The site on this bacterial UDP binding domain-containing protein poses a problem of mixed chemistry. Its strands, helices and loops present nonpolar side chains, interspersed with charged groups and exposed backbone. A binder has to cover the oily surface while leaving the polar groups either a partner or access to water.

The target sequence: PKIALMGLAFKPNIDDLRESPAKYIVNKVLQNDNNGDYFIVEPNIEEHNVFKLTNYKEAIEKADIIVYLVAHMEFKELKIDADKIVLDFCGI

The starting design, a helical minibinder of 67 residues: SAEYSAVLLFEIVGFDELYAFNPEGEPATKEEIIKAAKNNIEEYKKANKPEYKKLLRMHERYLKKLQ

All structures here are predicted, and every effect on binding is a computed judgment of the modelled interface, not a measurement. Each mutant is made from the baseline, meaning the best design so far, and compared with it. Swaps are always in the binder.

The first mutant is L8K, in helix 1, where the leucine rests against target D33. With L8K, predicted binding improves. The lysine keeps that contact and adds a salt bridge to D33, while binder E51 comes to lie against target I85. A lysine probably suits this spot because its carbon chain can pack as the leucine does while its amine answers the aspartate's charge. L8K enters the baseline.

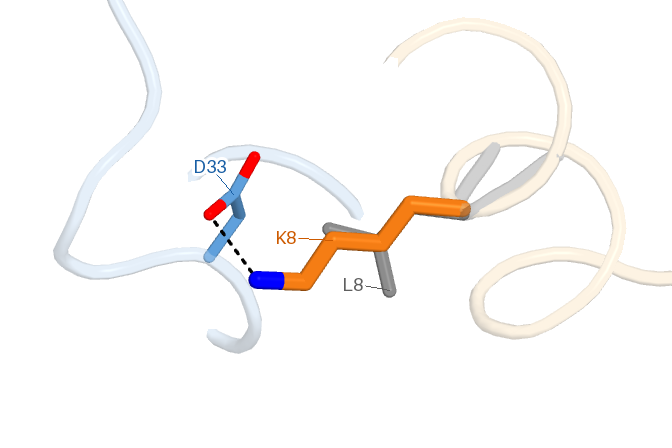
L8K beside target D33, with the old side chain in gray, the new one in orange and target residues in blue. These views use one predicted model apiece and draw its polar contacts as dashes; the discussion ignores those that don't recur across predictions.

K49N changes a loop lysine that hydrogen bonds to the backbone of target A82. The K49N variant should, by prediction, bind more tightly than the baseline. The asparagine only grazes target A82, D83 and K84. Elsewhere, binder A6 meets target I85 and binder E17 meets target I25, while binder L9 leaves target F89. The local contacts do not explain the gain, though removing a positive charge near target K84 may help. K49N is carried forward.

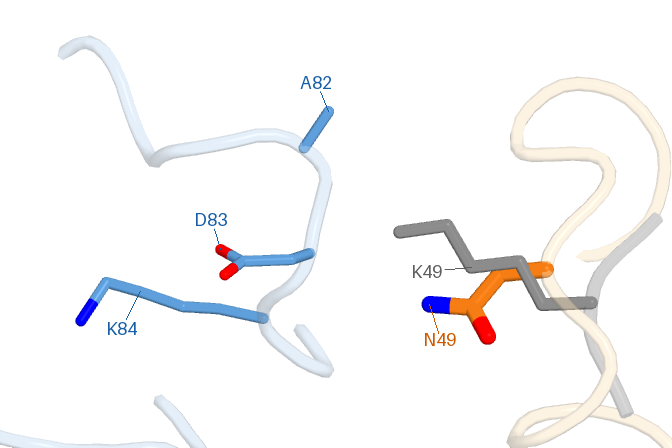
K49N with target A82, D83 and K84.

Y44L replaces a helix 3 tyrosine that lies against target L87. Our model suggests that the swap makes little difference to recognition of the target. The leucine still reaches L87, so the ring seems dispensable for that contact. Other contacts are traded: binder L9, I12 and F15 gain packing, binder A2 and A6 lose it, and binder K8 loses its salt bridge. The baseline keeps Y44.

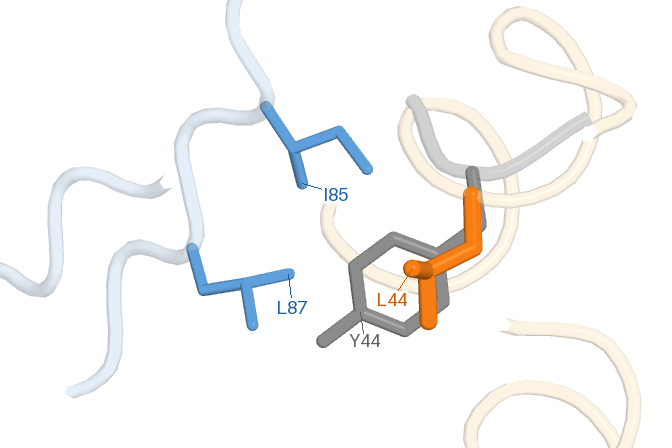
Y44L with target I85 and L87, the old binder overlaid on the new pose.

A2V sits near the beginning of helix 1, where the alanine touches target I65. As for A2V on this binder, the prediction is tighter binding. The valine spans target I65 and I85, while binder A6 gives up its own contact with I85. The larger, branched side chain likely covers these nonpolar strand residues better than a methyl group can. The baseline becomes A2V+L8K+K49N.

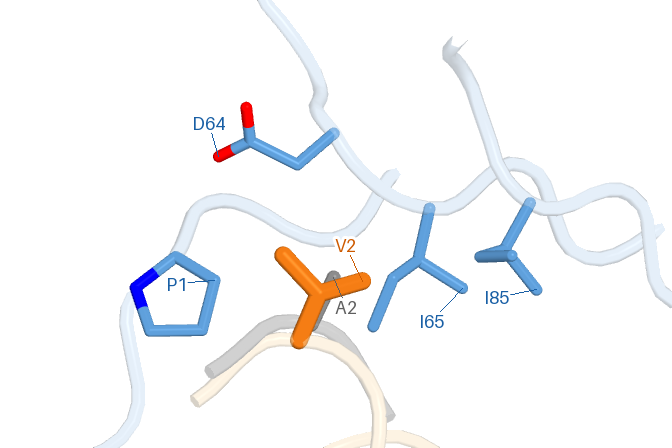
A2V with target P1, D64, I65 and I85.

I12E alters a helix 1 isoleucine that leans on K28 and N32 in a target helix. The I12E variant is predicted to leave the binder far less able to bind. The glutamate retains N32 but loses K28, and forms no salt bridge with it. Binder K8 also stops packing against target D33. The isoleucine probably uses the hydrocarbon stem of K28, a reminder that a nearby lysine does not always call for an acid. I12 stays.

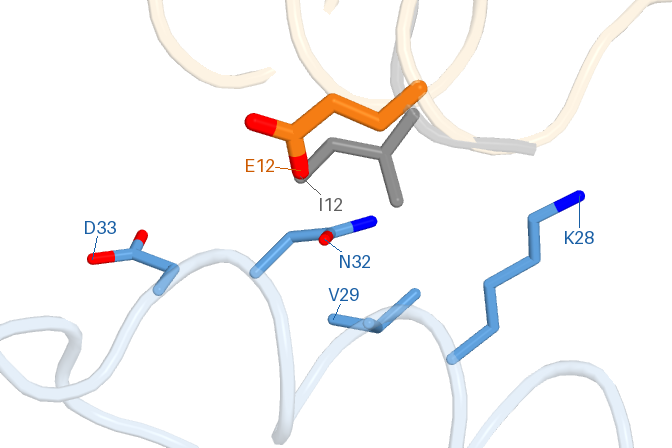
I12E with target K28, V29, N32 and D33.

E26Y replaces a loop glutamate that forms a salt bridge with target K11. With E26Y, modelled binding weakens sharply. The tyrosine settles against target P21 instead of K11, and binder E17 loses touch with target I25. In this mutant, the ring's new contact apparently cannot make up for leaving the lysine without a partner. The baseline is unchanged.

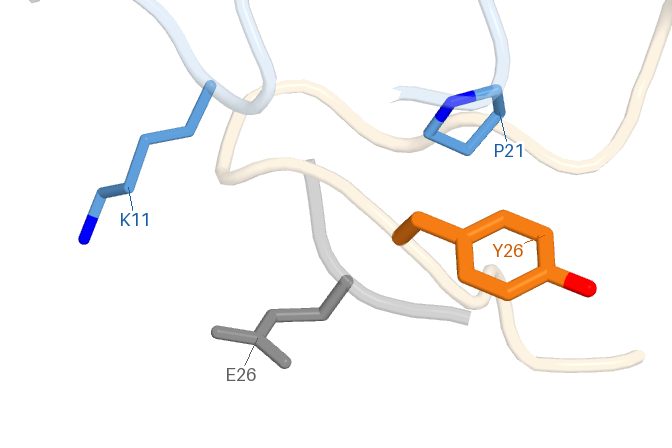
E26Y with target K11 and P21.

F10L changes a helix 1 phenylalanine that sits against target F89. The F10L variant is expected to bind less tightly than the baseline. The leucine still meets F89, but binder L9 parts from target V67 and binder Y44 from target L87, despite some new contacts elsewhere. The aromatic ring may both fit F89 better and support the packing around it. The swap is dropped.

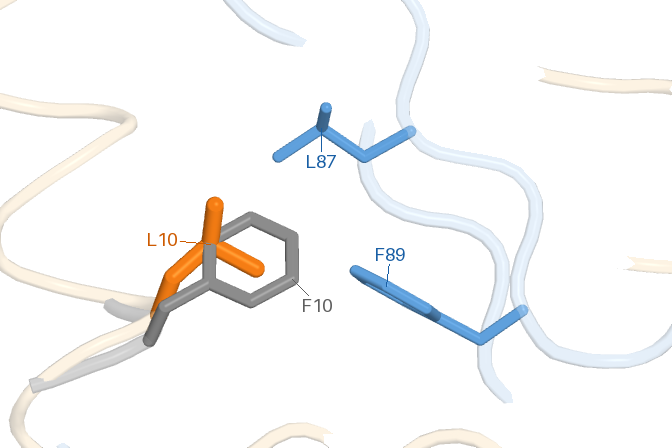
F10L with target L87 and F89.

Y52V is in helix 4, where the tyrosine covers target I85 and hydrogen bonds to the backbone of target V86. Our model suggests that Y52V greatly hinders recognition. The valine scarcely reaches I85, the hydrogen bond is gone, and neighbouring binder E51 loses I85 too. Tyrosine seems to suit this strand because it offers a broad nonpolar face and a polar tip at the right distance. Y52 remains.

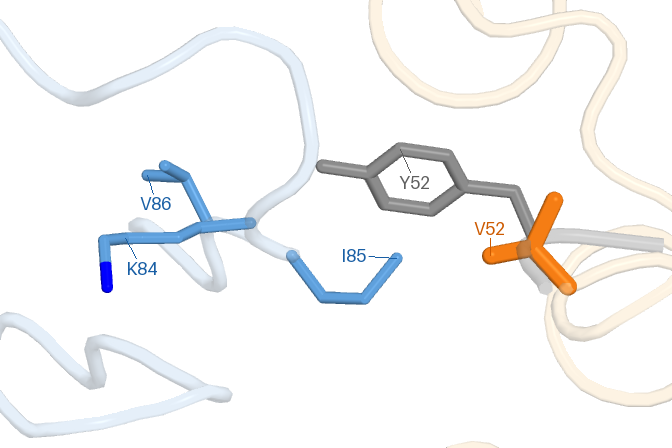
Y52V with target K84, I85 and V86.

L9M exchanges a helix 1 leucine that contacts target V67. For L9M on this binder, the computed result is looser binding. The methionine keeps V67 and also reaches target F89, while binder E17 loses target I25. The added contact does not account for the outcome. One possibility is that the flexible methionine costs more to hold in place than the branched leucine. The baseline retains L9.

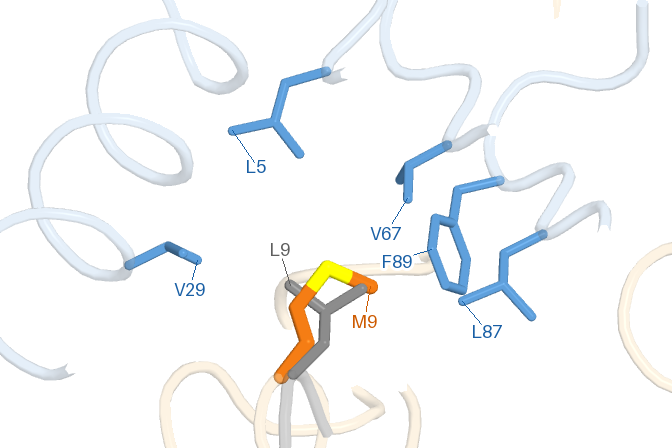
L9M with target L5, V29, V67, L87 and F89.

E24K+E26K reverses two charges in a binder loop, where E24 only brushes target K11 and P12 and E26 forms the salt bridge to K11. The double mutant is predicted to leave the binder much less able to bind. Binder K24 hardly meets K11, and binder K26 finds no lasting partner on the target. Loss of the K11 pairing and repulsion between like charges are plausible causes, but the share of each swap is unknown. Neither is kept.

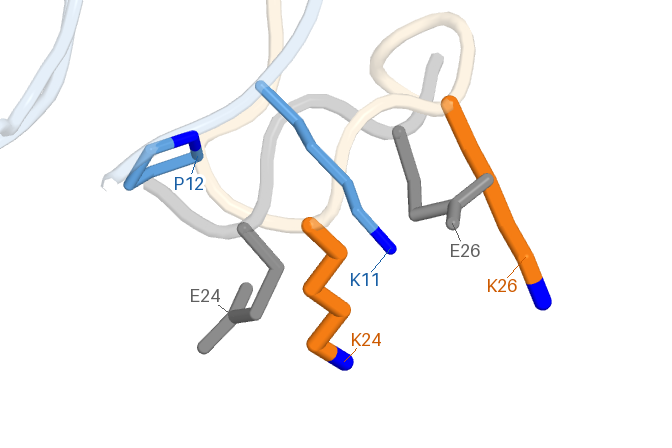
E24K+E26K with target K11 and P12.

F21Y adds a hydroxyl to a loop phenylalanine that rests on target P21. With F21Y, predicted binding holds about steady. The tyrosine lies on the same proline, and the other contacts are unchanged. Aromatic faces commonly pair well with proline rings, and the hydroxyl appears to add nothing here. The baseline stands.

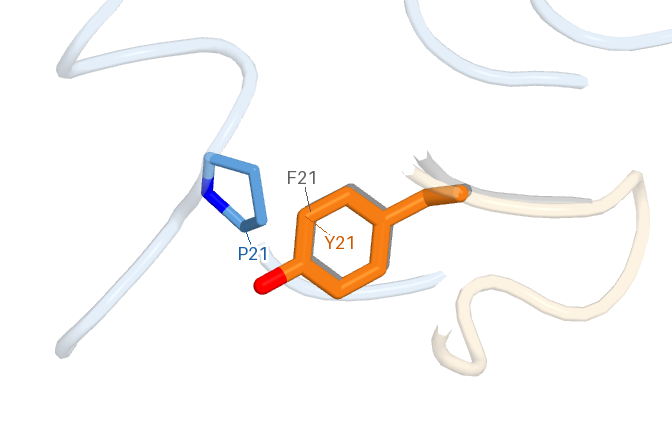
F21Y with target P21.

F21W puts a larger ring system in place of that same phenylalanine on target P21. The F21W variant should bind about as well as the baseline, according to the model. The tryptophan also rests on P21 and picks up no other partner. This suggests that the proline is served equally by any of these aromatic faces. F21 is retained.

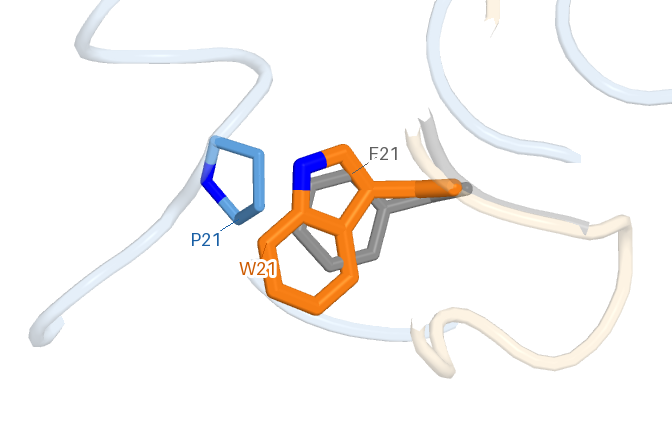
F21W with target P21.

E26Y+N49L changes two loop positions. In the baseline, E26 pairs with target K11, and N49 only skims target A82, D83 and I85. Our model suggests that the pair enhances recognition of the target. This time Y26 lies along K11 and hydrogen bonds to it, while L49 fits against D83 and I85. Binder E17 loses target I25.

Since E26Y alone fares much worse on the same baseline, N49L appears to make the difference, perhaps by covering more of I85. The tyrosine also sits differently here, however, and N49L is not tested alone, so the swaps may depend on each other. Both are carried forward, giving A2V+L8K+E26Y+K49L relative to the start.

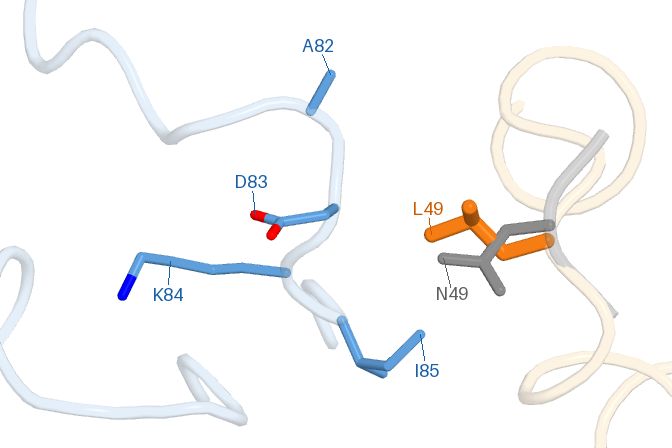
N49L with target A82, D83, K84 and I85.

P23A replaces a loop proline that nestles against target C90. The P23A variant is expected to leave the binder far less able to bind. The alanine loses C90 and makes only glancing contact with target P12. Proline probably contributes both a packing surface and a backbone restraint that shapes the loop, and alanine is a poor substitute for either. P23 stays.

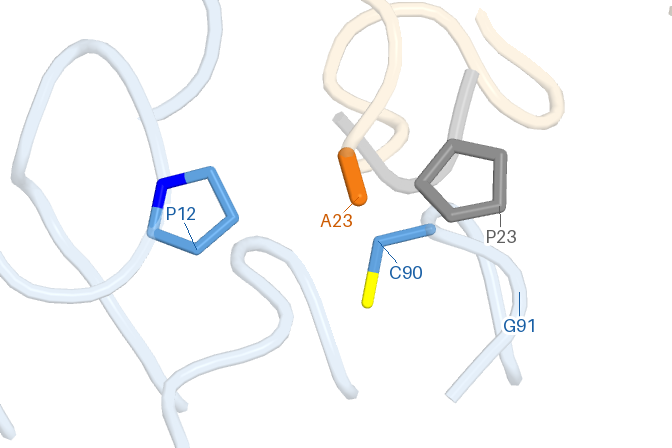
P23A with target P12, C90 and G91.

Y19R is in helix 2, where the tyrosine presses on target F89. With Y19R, computed binding weakens greatly. The arginine has no consistent contact with the target, and the binder shifts position. Binder K8, L9 and P23 lose their packing on target D33, V67 and C90 respectively, as helix 1 picks up other contacts. Putting a charge in place of a ring beside F89 likely removes a support for the whole arrangement. The swap is dropped.

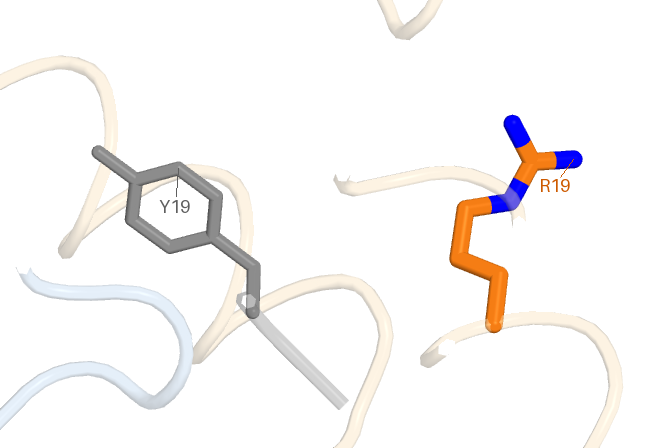
Y19R, with the old binder overlaid on the new pose.

L18M changes a helix 2 leucine that bridges target I25 and F89. The L18M variant is predicted to bind less tightly than the baseline. The methionine reaches both partners, while binder L9 moves from target V67 to target V29. The contacts at position 18 offer no clear explanation, though leucine's branched shape may fill this space more snugly. The baseline keeps L18.

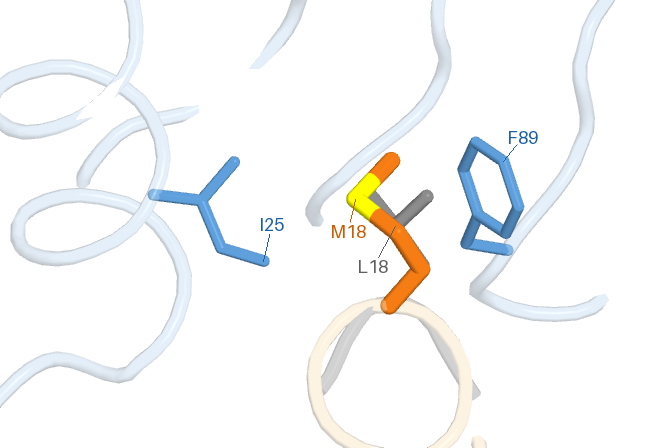
L18M with target I25 and F89.

F10Q returns to the helix 1 phenylalanine against target F89, now with a polar amide. Our model suggests that F10Q hinders recognition. The glutamine still touches F89, and binder F15 joins it there. However, binder L9 loses target V67, binder L49 loses target I85, and binder P23 slides from target C90 to G91. As with leucine at this position, touching F89 seems insufficient without the ring's shape and bulk. F10 remains in the binder.

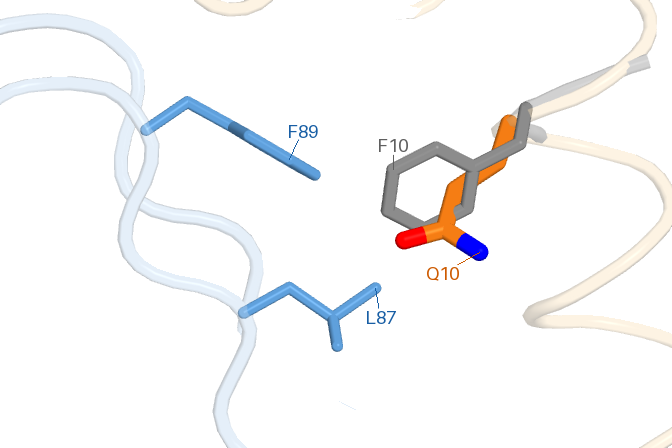
F10Q with target L87 and F89.

L18V shortens the helix 2 leucine lying between target I25 and F89. In the case of L18V, the prediction is much looser binding. The valine holds no stable contact with the target, and the binder sits differently. Binder K8 loses both its packing and its salt bridge with target D33, and binder L9 leaves target V67 for I3, V29 and I65. Valine is probably too short to span a gap that leucine and methionine both cross. The baseline is unchanged.

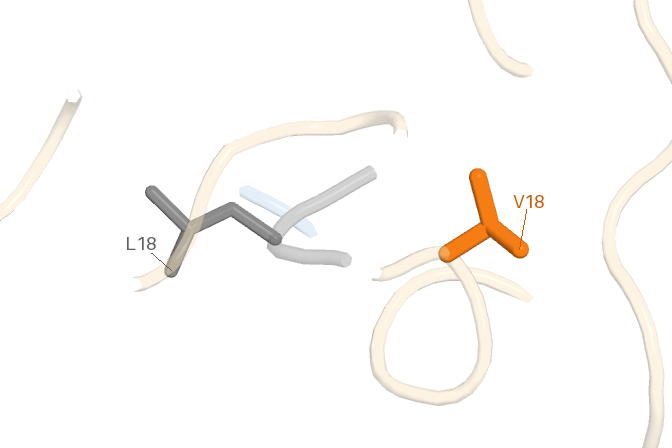
L18V, with the old binder overlaid on the new pose.

V13T exchanges a methyl for a hydroxyl on a helix 1 valine that contacts target I25. The V13T variant is predicted to leave the binder far less able to bind. The threonine only grazes target I25, K28 and V29, although binder I12 gains a contact with V29. Because valine and threonine are close in size, the likely cost is placing a hydroxyl against a nonpolar surface. The swap is not kept.

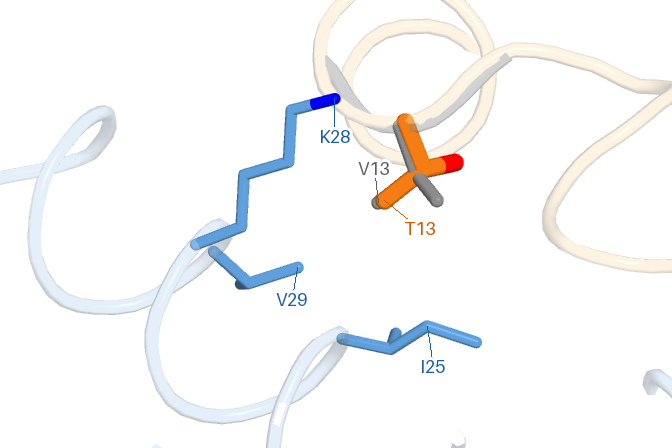
V13T with target I25, K28 and V29.

The best design overall is A2V+L8K+E26Y+K49L. It is predicted to bind far better than the starting design, and its interface is modelled with confidence.

Its sequence: SVEYSAVKLFEIVGFDELYAFNPEGYPATKEEIIKAAKNNIEEYKKANLPEYKKLLRMHERYLKKLQ

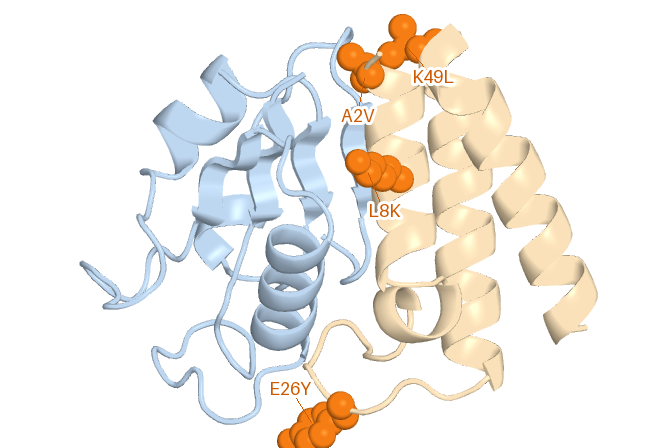
The whole final complex, with the target in pale blue, the binder in pale orange and the side chains that differ from the start as orange spheres.

Against this target, the predictions favor a closely fitted nonpolar core over target I25, V67 and F89. On the binder, that means leucines at 9 and 18, valine at 13, and aromatic rings at 10 and 19, flanked by isoleucine at 12 against target K28 and N32. Along the target's strands, they favor valine at binder position 2, spanning target I65 and I85, and tyrosine at binder position 52, covering I85 and bonding to the backbone of target V86.

Around that core, the predictions favor lysine at binder position 8 for target D33, and proline at binder position 23 for target C90. Binder position 26 does best when it engages target K11, either as glutamate or as tyrosine accompanied by leucine at 49. There is more freedom at binder position 21, where phenylalanine, tyrosine and tryptophan fare alike, and at 44, where leucine can stand in for tyrosine.

The predictions disfavor polar or charged side chains in the core, shorter residues at binder positions 18 and 52, loss of the loop proline, and added positive charge in the loop facing target K11. They also disfavor methionine in place of the core leucines, even though it reaches the same partners, which suggests that this surface needs the right shape as well as nonpolar chemistry.